User: The target is a bacterial universal stress protein.

Target sequence: MKLMKVLIATDGGKHSEMAIEAVKMLNVAELTEIRIISVVDMSVPLAIDVYAGYLPSTAEIEKAAKENAESIVKAASEKVAEILKGTDVEITNEVLTGSPESCIVETAERMKADLIIVGSHSYNRWERLLLGSVSDSVIHHAPCSVLVVKGHK

Starting minibinder sequence: SNPVEYYLLWPPPKPEVIEVDEDQEIEDPEVKKKIKKAVKKLRKKAKKMVKKMRKLLLEQGIEPEVSYVTKPEKLPGGKIAVYLTPVFRWKAN

The two are predicted to dock like this:
């Protein structure tokens, strides 16, 4: 009996687009749910458009970051829906605020995900898996398999 | 064409927890020896599952390269959690 649930975490970058396209590899007959999340990490400097002479407040920065993340998950959901057109797979999305690693693991636990799909970052930190280094918290704490997608586009 | 690289990280097994003196660091030779023993134990536990998953991928036309990632994590109370994650890597167009 199949009950496959998939979590996709996207930051809107080009590597994240490759992760979305990995949905094409999934066995649709076994797939019941895809949830797409984007995590806003307010502890990290955010790129923000600033008009000359105007600096936004902390509240304006947070609002802009959340609106951008909403746009990201909406676009990703539309792309997944197109890939899975004609199926009964449930597609949901969510914007979370917090630590990306914690949000991803906690969401996977909450939805009882069978697979987490993420894109590689531009720094190729997933290639450092053999070294057991800094950016592997999701790997060691994930409740399920993790598919990391790295591509050229 | 530019192939897409896939890394499938199999679910982390229950980590091996080893006990050390609270003032010992991971770089301590005696601690490294205990970690190495824990890694061998974890690889043994993962062997059957890795074989099965590699076979399933081969049946789908995927010939993966298999490797392992480990990270010891220092915990409170003179404990180190040792994790082992099998990784299946392949490329596709």
């Amino acid at each position: 009996m199949k009950l496959m649930k998939v979590l996709i975490a996207t930051d809107g970058g080009k590597h994240s687009e490759m992760a979305i396209e990995a949905v094409k590899m999934l066995n649709v007959a076994e797939l019941t749910e895809i949830r797409i999340i984007s995590v806003v990490d307010m502890s990290v400097p955010l790129a923000i458009d600033v008009y000359a002479g105007y600096l936004p407040s902390t509240a304006e920065i947070e609002k802009a970051a959340k609106e951008n993340a909403e746009s990201i998950v909406k676009a990703a959901s539309e792309k997944v829906a197109e890939i899975l057109k004609g199926t009964d797979v449930e597609i949901t999305n969510e914007v979370l605020t917090g630590s990306p690693e914690s949000c991803i693991v906690e969401t996977a636990e909450r939805m009882k995900a069978d697979l987490i799909i993420v894109g590689s970052h531009s720094y190729n930190r997933w290639e450092r898996l053999l070294l057991g280094s800094v950016s592997d918290s999701v790997i060691h704490h994930a409740p399920c398999s993790v598919l990391v997608v790295k591509g050229h586009k | 064409s530019n192939p897409v690289e896939y890394y499938l990280l199999w679910p982390p097994p229950k980590p091996e927890v080893i006990e050390v003196d609270e003032d010992q660091e991971i770089e301590d030779p005696e601690v490294k020896k205990k970690i190495k023993k824990a890694v061998k134990k974890l690889r043994k536990k993962a062997k059957k599952m890795v074989k099965k998953m590699r076979k399933l991928l081969l049946e789908q036309g995927i010939e993966p390269e298999v490797s392992y990632v480990t990270k010891p994590e220092k915990l409170p109370g003179g404990k180190i959690a040792v994790y082992l994650t099998p990784v299946f890597r392949w490329k596709a167009n």

Reply: All structures and binding effects discussed here are computed, and none is measured.

User: What happens with L8G and V87M in the binder?

Reply: Computed binding goes down sharply. Binder Leu8, in the first strand, only grazes target Leu115 and the stretch from Ser145 to Leu147, while binder Val87 has no lasting contact. The candidate cannot be placed reliably on the target. Glycine may make the strand too flexible, but the two effects cannot be separated. The starting design remains the template, the best so far and the base for further mutations.

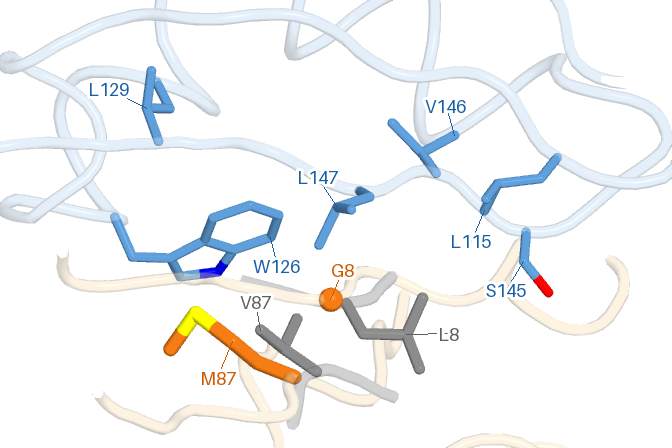
L8G and V87M near target Leu115, Ser145, Val146 and Leu147, with old side chains gray, new ones orange and target residues blue. The close-ups each come from a single predicted structure, whose polar contacts are dashed; the text counts only contacts that most of the models share.

User: What about L9Y with Y83H?

Reply: The predicted effect is neutral, so the template stays. Binder Leu9 rests against target Leu129 and Ile139; tyrosine meets Ile139 and Val148 and keeps the backbone hydrogen bond to target Val146. Binder His83 loses the contact Tyr83 has with target His140, while binder Leu8 gains one with target Leu147. Gains and losses may cancel.

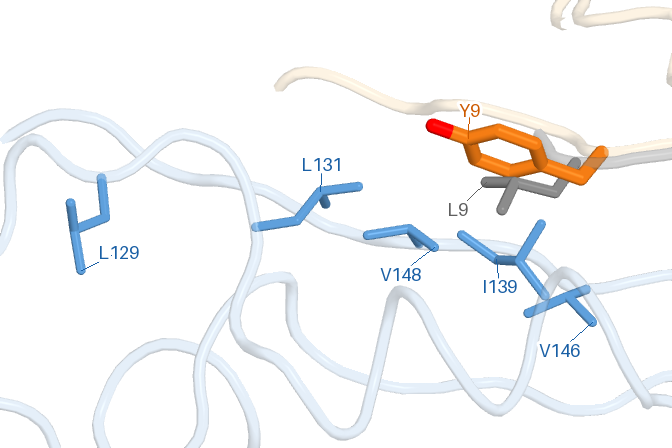
L9Y beside target Leu129, Ile139, Val146 and Val148.

User: How does E5I fare?

Reply: It is predicted to bind worse and is not kept. Binder Glu5, in the first strand, lies against target Lys150 and pairs with its backbone. With isoleucine the binder shifts: residue 5 meets target Leu147 and Val149 instead, and binder Tyr6 leaves target Met25 and Val149. A hydrophobic side chain may suit the polar surroundings of that lysine poorly.

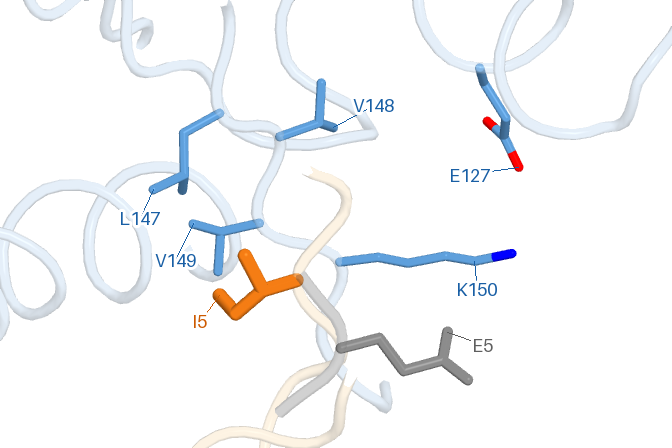
E5I with target Leu147, Val149 and Lys150.

User: And L9S?

Reply: Computed binding goes up, and L9S enters the template. Serine gives up leucine's contacts with target Leu129 and Ile139 but retains the backbone bond to Val146. Its neighbours gain: binder Tyr7 reaches target Leu131, binder Leu8 meets target Leu147, and binder Trp10 hydrogen-bonds to target Ser145. A smaller side chain may let the strand settle better, outweighing a lost salt bridge between binder Lys71 and target Asp136.

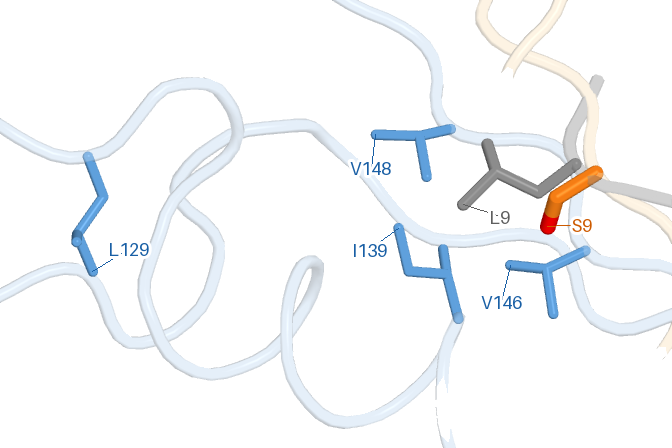
L9S beside target Leu129, Ile139 and Val146.

User: What does Y83W do?

Reply: The predicted effect is strongly negative, leaving the template unchanged. Binder Tyr83, in the fourth strand, now lies against target His140 and His141 and hydrogen-bonds to the latter. Tryptophan only brushes His140, and the bond from binder Glu73 to target His141 also disappears. The larger ring seems to fit poorly in these surroundings.

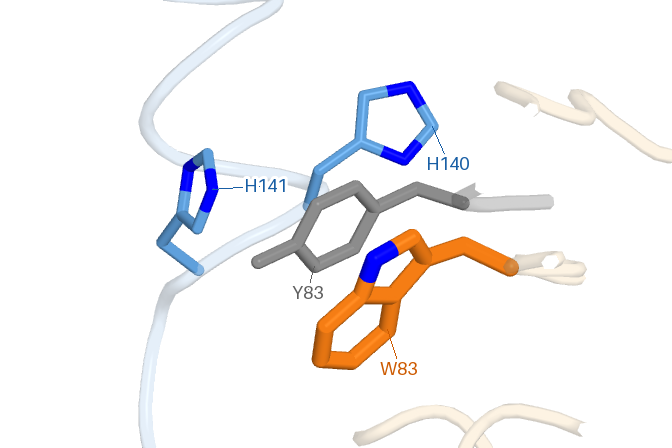
Y83W next to target His140 and His141.

User: What if E5T accompanies Y83W?

Reply: This candidate is inferior by the score and is set aside. Binder Thr5 keeps the backbone pairing with target Lys150 and adds a hydrogen bond to target His152. Binder Trp83 touches target His140 but lacks tyrosine's hold on His141. The drop is smaller than with Y83W alone, suggesting that threonine offsets some of the cost.

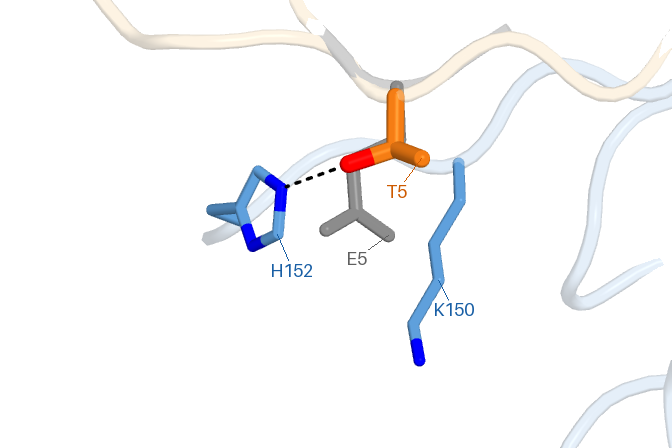
E5T with target Lys150 and His152.

User: And K71S together with Y83W?

Reply: The pair is predicted to bind better, and both join the template. Binder Lys71, in the third strand, simply leans on target His140, whereas serine also hydrogen-bonds to it. Binder Trp83 now contacts both target His140 and His141, and binder Val69 gains target Leu130 and Asp136. Since Y83W alone is unfavorable on the same template, K71S makes the difference, perhaps by leaving room for the larger ring.

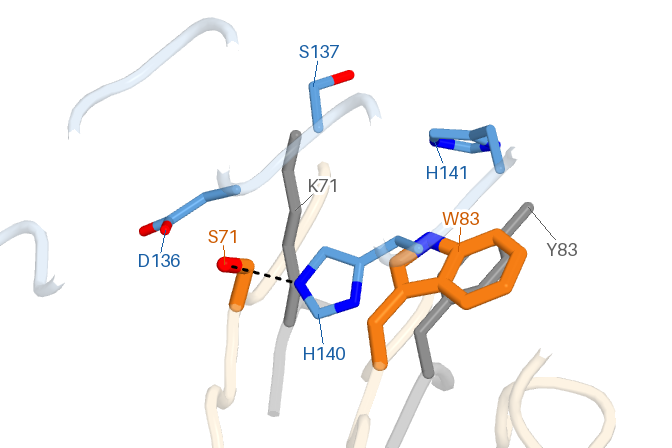
K71S and Y83W near target Asp136, His140 and His141.

User: What is the effect of P11S?

Reply: Computed binding goes down steeply, so proline stays. Binder Pro11 sits in the loop after the first strand, against target Cys144. With serine, no dependable bound arrangement emerges. Proline's ring restricts the backbone and offers a nonpolar surface, and either property may be needed here.

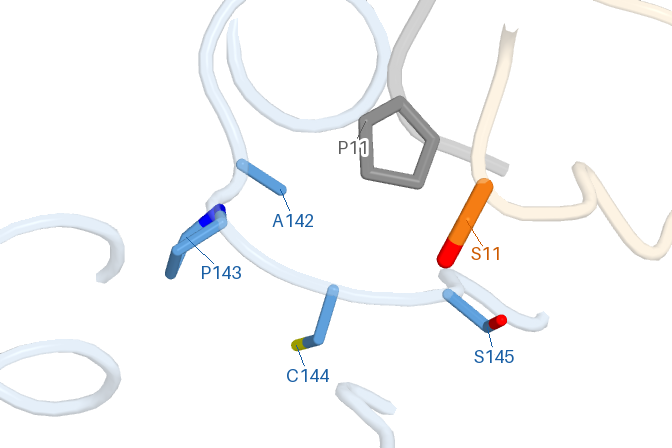
P11S beside target Pro143, Cys144 and Ser145.

User: How does E5I behave on the current template?

Reply: Its predicted effect is again negative, and it is dropped. This time the backbone bond to target Lys150 survives. Binder Tyr7 gains contact with target Val148, while binder Val69 loses target Leu130. These changes do not clearly explain the result, though it fits the idea that this position disfavors a purely hydrophobic side chain.

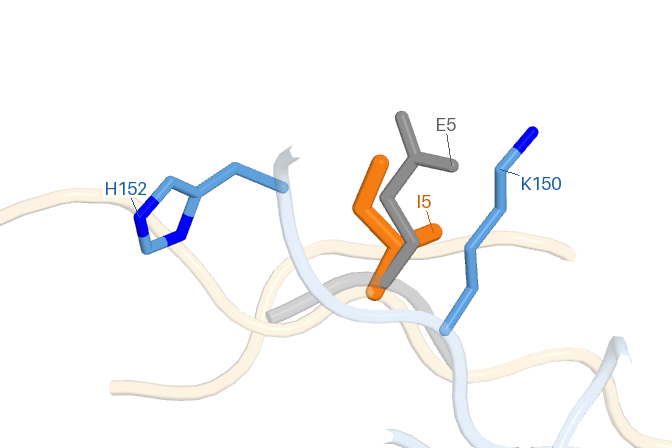
E5I near target Lys150 and His152.

User: What about L8F plus S9E?

Reply: The candidate is predicted to bind far worse, and the template stands. Binder Leu8 touches target Leu147, and binder Ser9 pairs with the backbone of target Val146; after the mutations, the binder's placement is uncertain. Phenylalanine may crowd the paired strands, or glutamate may bring a charge into a hydrophobic patch, but neither is tested alone.

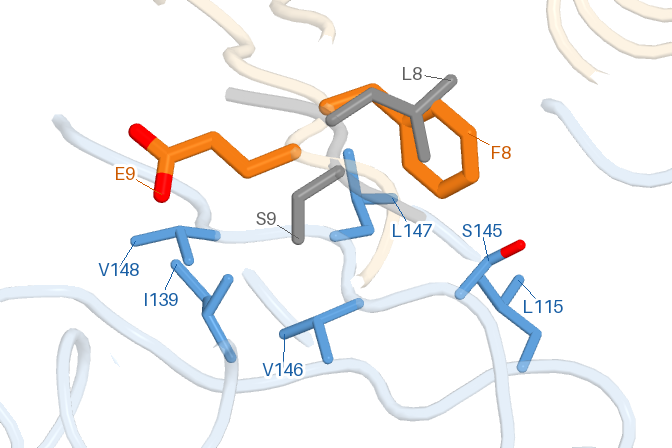
L8F and S9E with target Ile139, Val146 and Leu147.

User: And Y6I with E27R?

Reply: By the score it is greatly inferior, so neither is retained. Binder Ile6 contacts target Met25, Leu147 and Val149, just as tyrosine does. Binder Glu27, in a loop, skims target Arg128, while arginine finds no stable partner. The contacts leave so large a drop unexplained. Isoleucine might cover the patch less fully, or the two arginines might repel.

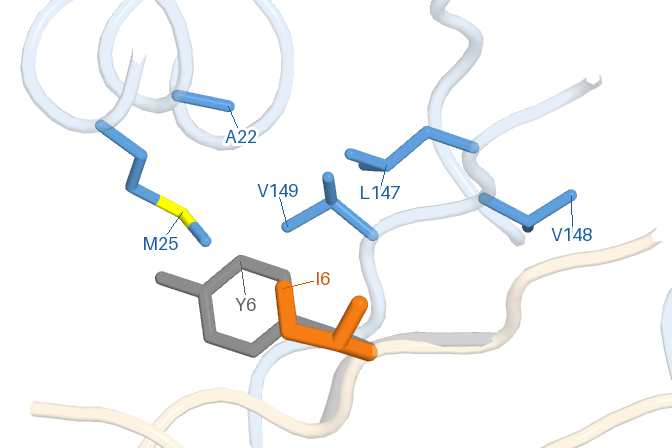
Y6I beside target Met25, Leu147 and Val149.

User: What does S71A change?

Reply: Computed binding goes down, and serine remains. Alanine still touches target His140 but cannot make serine's hydrogen bond, and binder Val69 loses contact with target Asp136. Because the mutation removes only a hydroxyl, it suggests that this polar group matters beyond serine's small size.

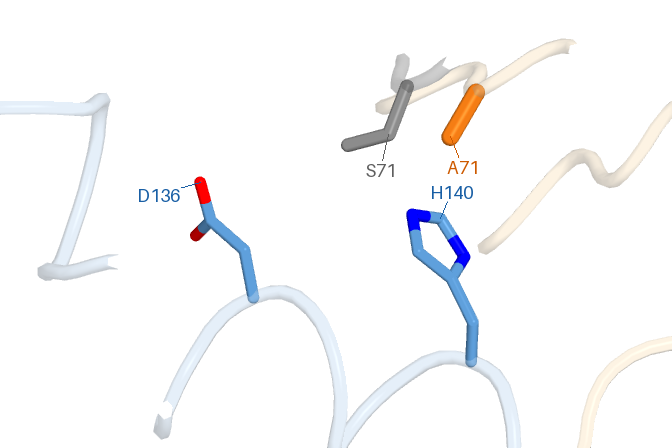
S71A near target Asp136 and His140.

User: How about S71E with W83Y?

Reply: The predicted effect is negative, so the template holds. Binder Glu71 touches target His140 without the hydrogen bond, while binder Tyr83 meets target His140 and His141 as tryptophan does. Binder Val69 loses target Leu130 and Asp136, and binder Glu73 loses its bond to target His141. Repulsion between Glu71 and the target's Asp136 is plausible, though either mutation could contribute.

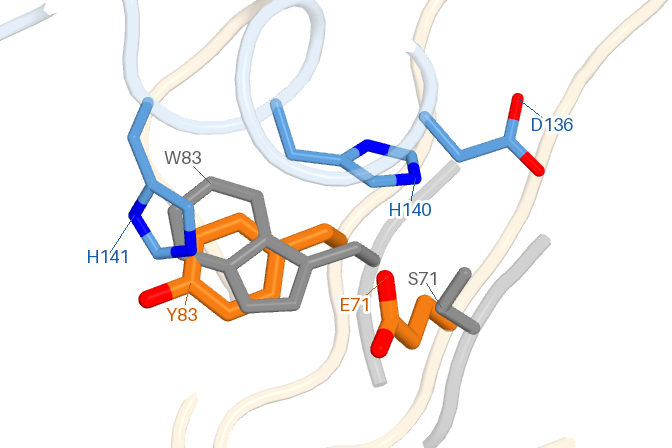
S71E and W83Y with target Asp136, His140 and His141.

User: What happens with E5H?

Reply: It is predicted to bind much worse and is not adopted. Histidine preserves glutamate's backbone bond to target Lys150 and also rests against that residue, while binder Val69 loses target Asp136. The contacts do not account for the size of the decline.

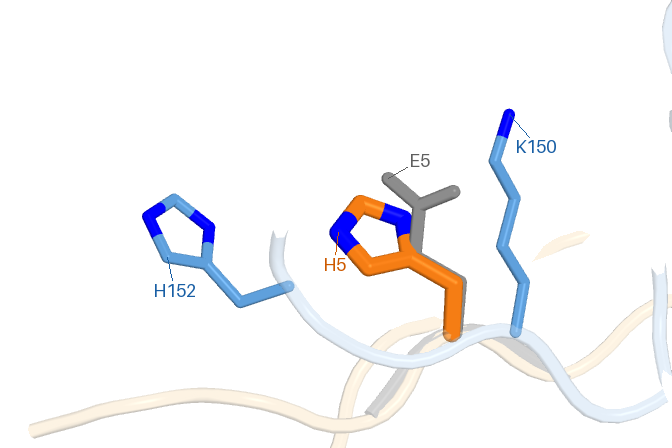
E5H beside target Lys150 and His152.

User: And E5T combined with E27I?

Reply: This candidate is superior by the score and becomes the template. Binder Thr5 maintains the backbone bond to target Lys150 and adds a hydrogen bond to target His152, while binder Tyr7 gains contact with target Val148. Binder Ile27 lacks even glutamate's faint touch on target Arg128. Threonine's bond is a plausible cause, consistent with its earlier showing alongside Y83W, but a contribution from E27I cannot be excluded.

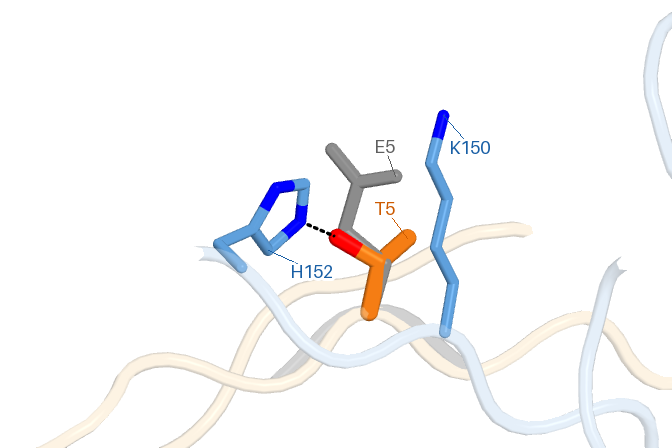
E5T near target Lys150 and His152.

User: Which design is best overall?

Reply: That last candidate, which carries E5T, L9S, E27I, K71S and Y83W. It is predicted to bind far better than the start, and its interface is modelled with confidence.

Final sequence: SNPVTYYLSWPPPKPEVIEVDEDQEIIDPEVKKKIKKAVKKLRKKAKKMVKKMRKLLLEQGIEPEVSYVTSPEKLPGGKIAVWLTPVFRWKAN

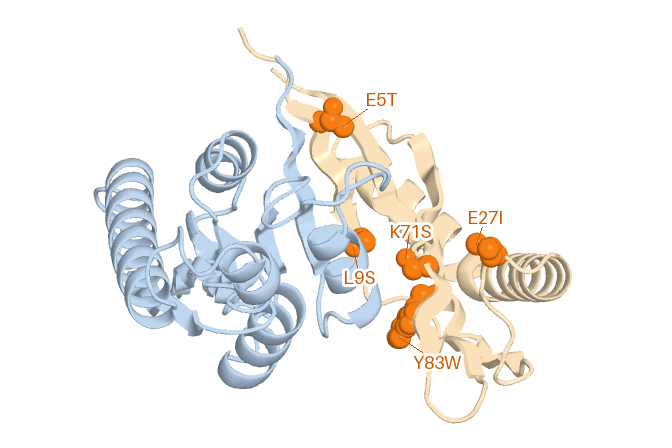
The whole final complex, with the target pale blue, the binder pale orange and side chains that differ from the start as orange spheres.

User: What does this target want from a binder?

Reply: The predictions favor a strand running alongside the target's own, with binder residues 5, 7 and 9 bonded backbone to backbone with target Lys150, Val148 and Val146. Small hydroxyl-bearing side chains suit its ends: threonine at 5, reaching target His152, and serine at 9. Between them, binder Tyr6, Tyr7 and Leu8 cover a hydrophobic surface that includes target Met25, Leu131, Leu147 and Val149. Proline is favored at binder position 11, against target Cys144.

Around the target helix bearing Ile139, His140 and His141, the best model uses binder Val69 and Thr85, a small hydrogen-bonding serine at 71, and an aromatic ring at 83. Tryptophan there is predicted to pay off alongside Ser71 but not Lys71, so those positions are best chosen together.

The predictions argue against serine at binder position 11, isoleucine or histidine at 5, and losing the hydroxyl at 71. Glycine or phenylalanine at 8, glutamate at 9 or 71, and isoleucine at 6 also look risky, although that evidence comes only from paired mutations.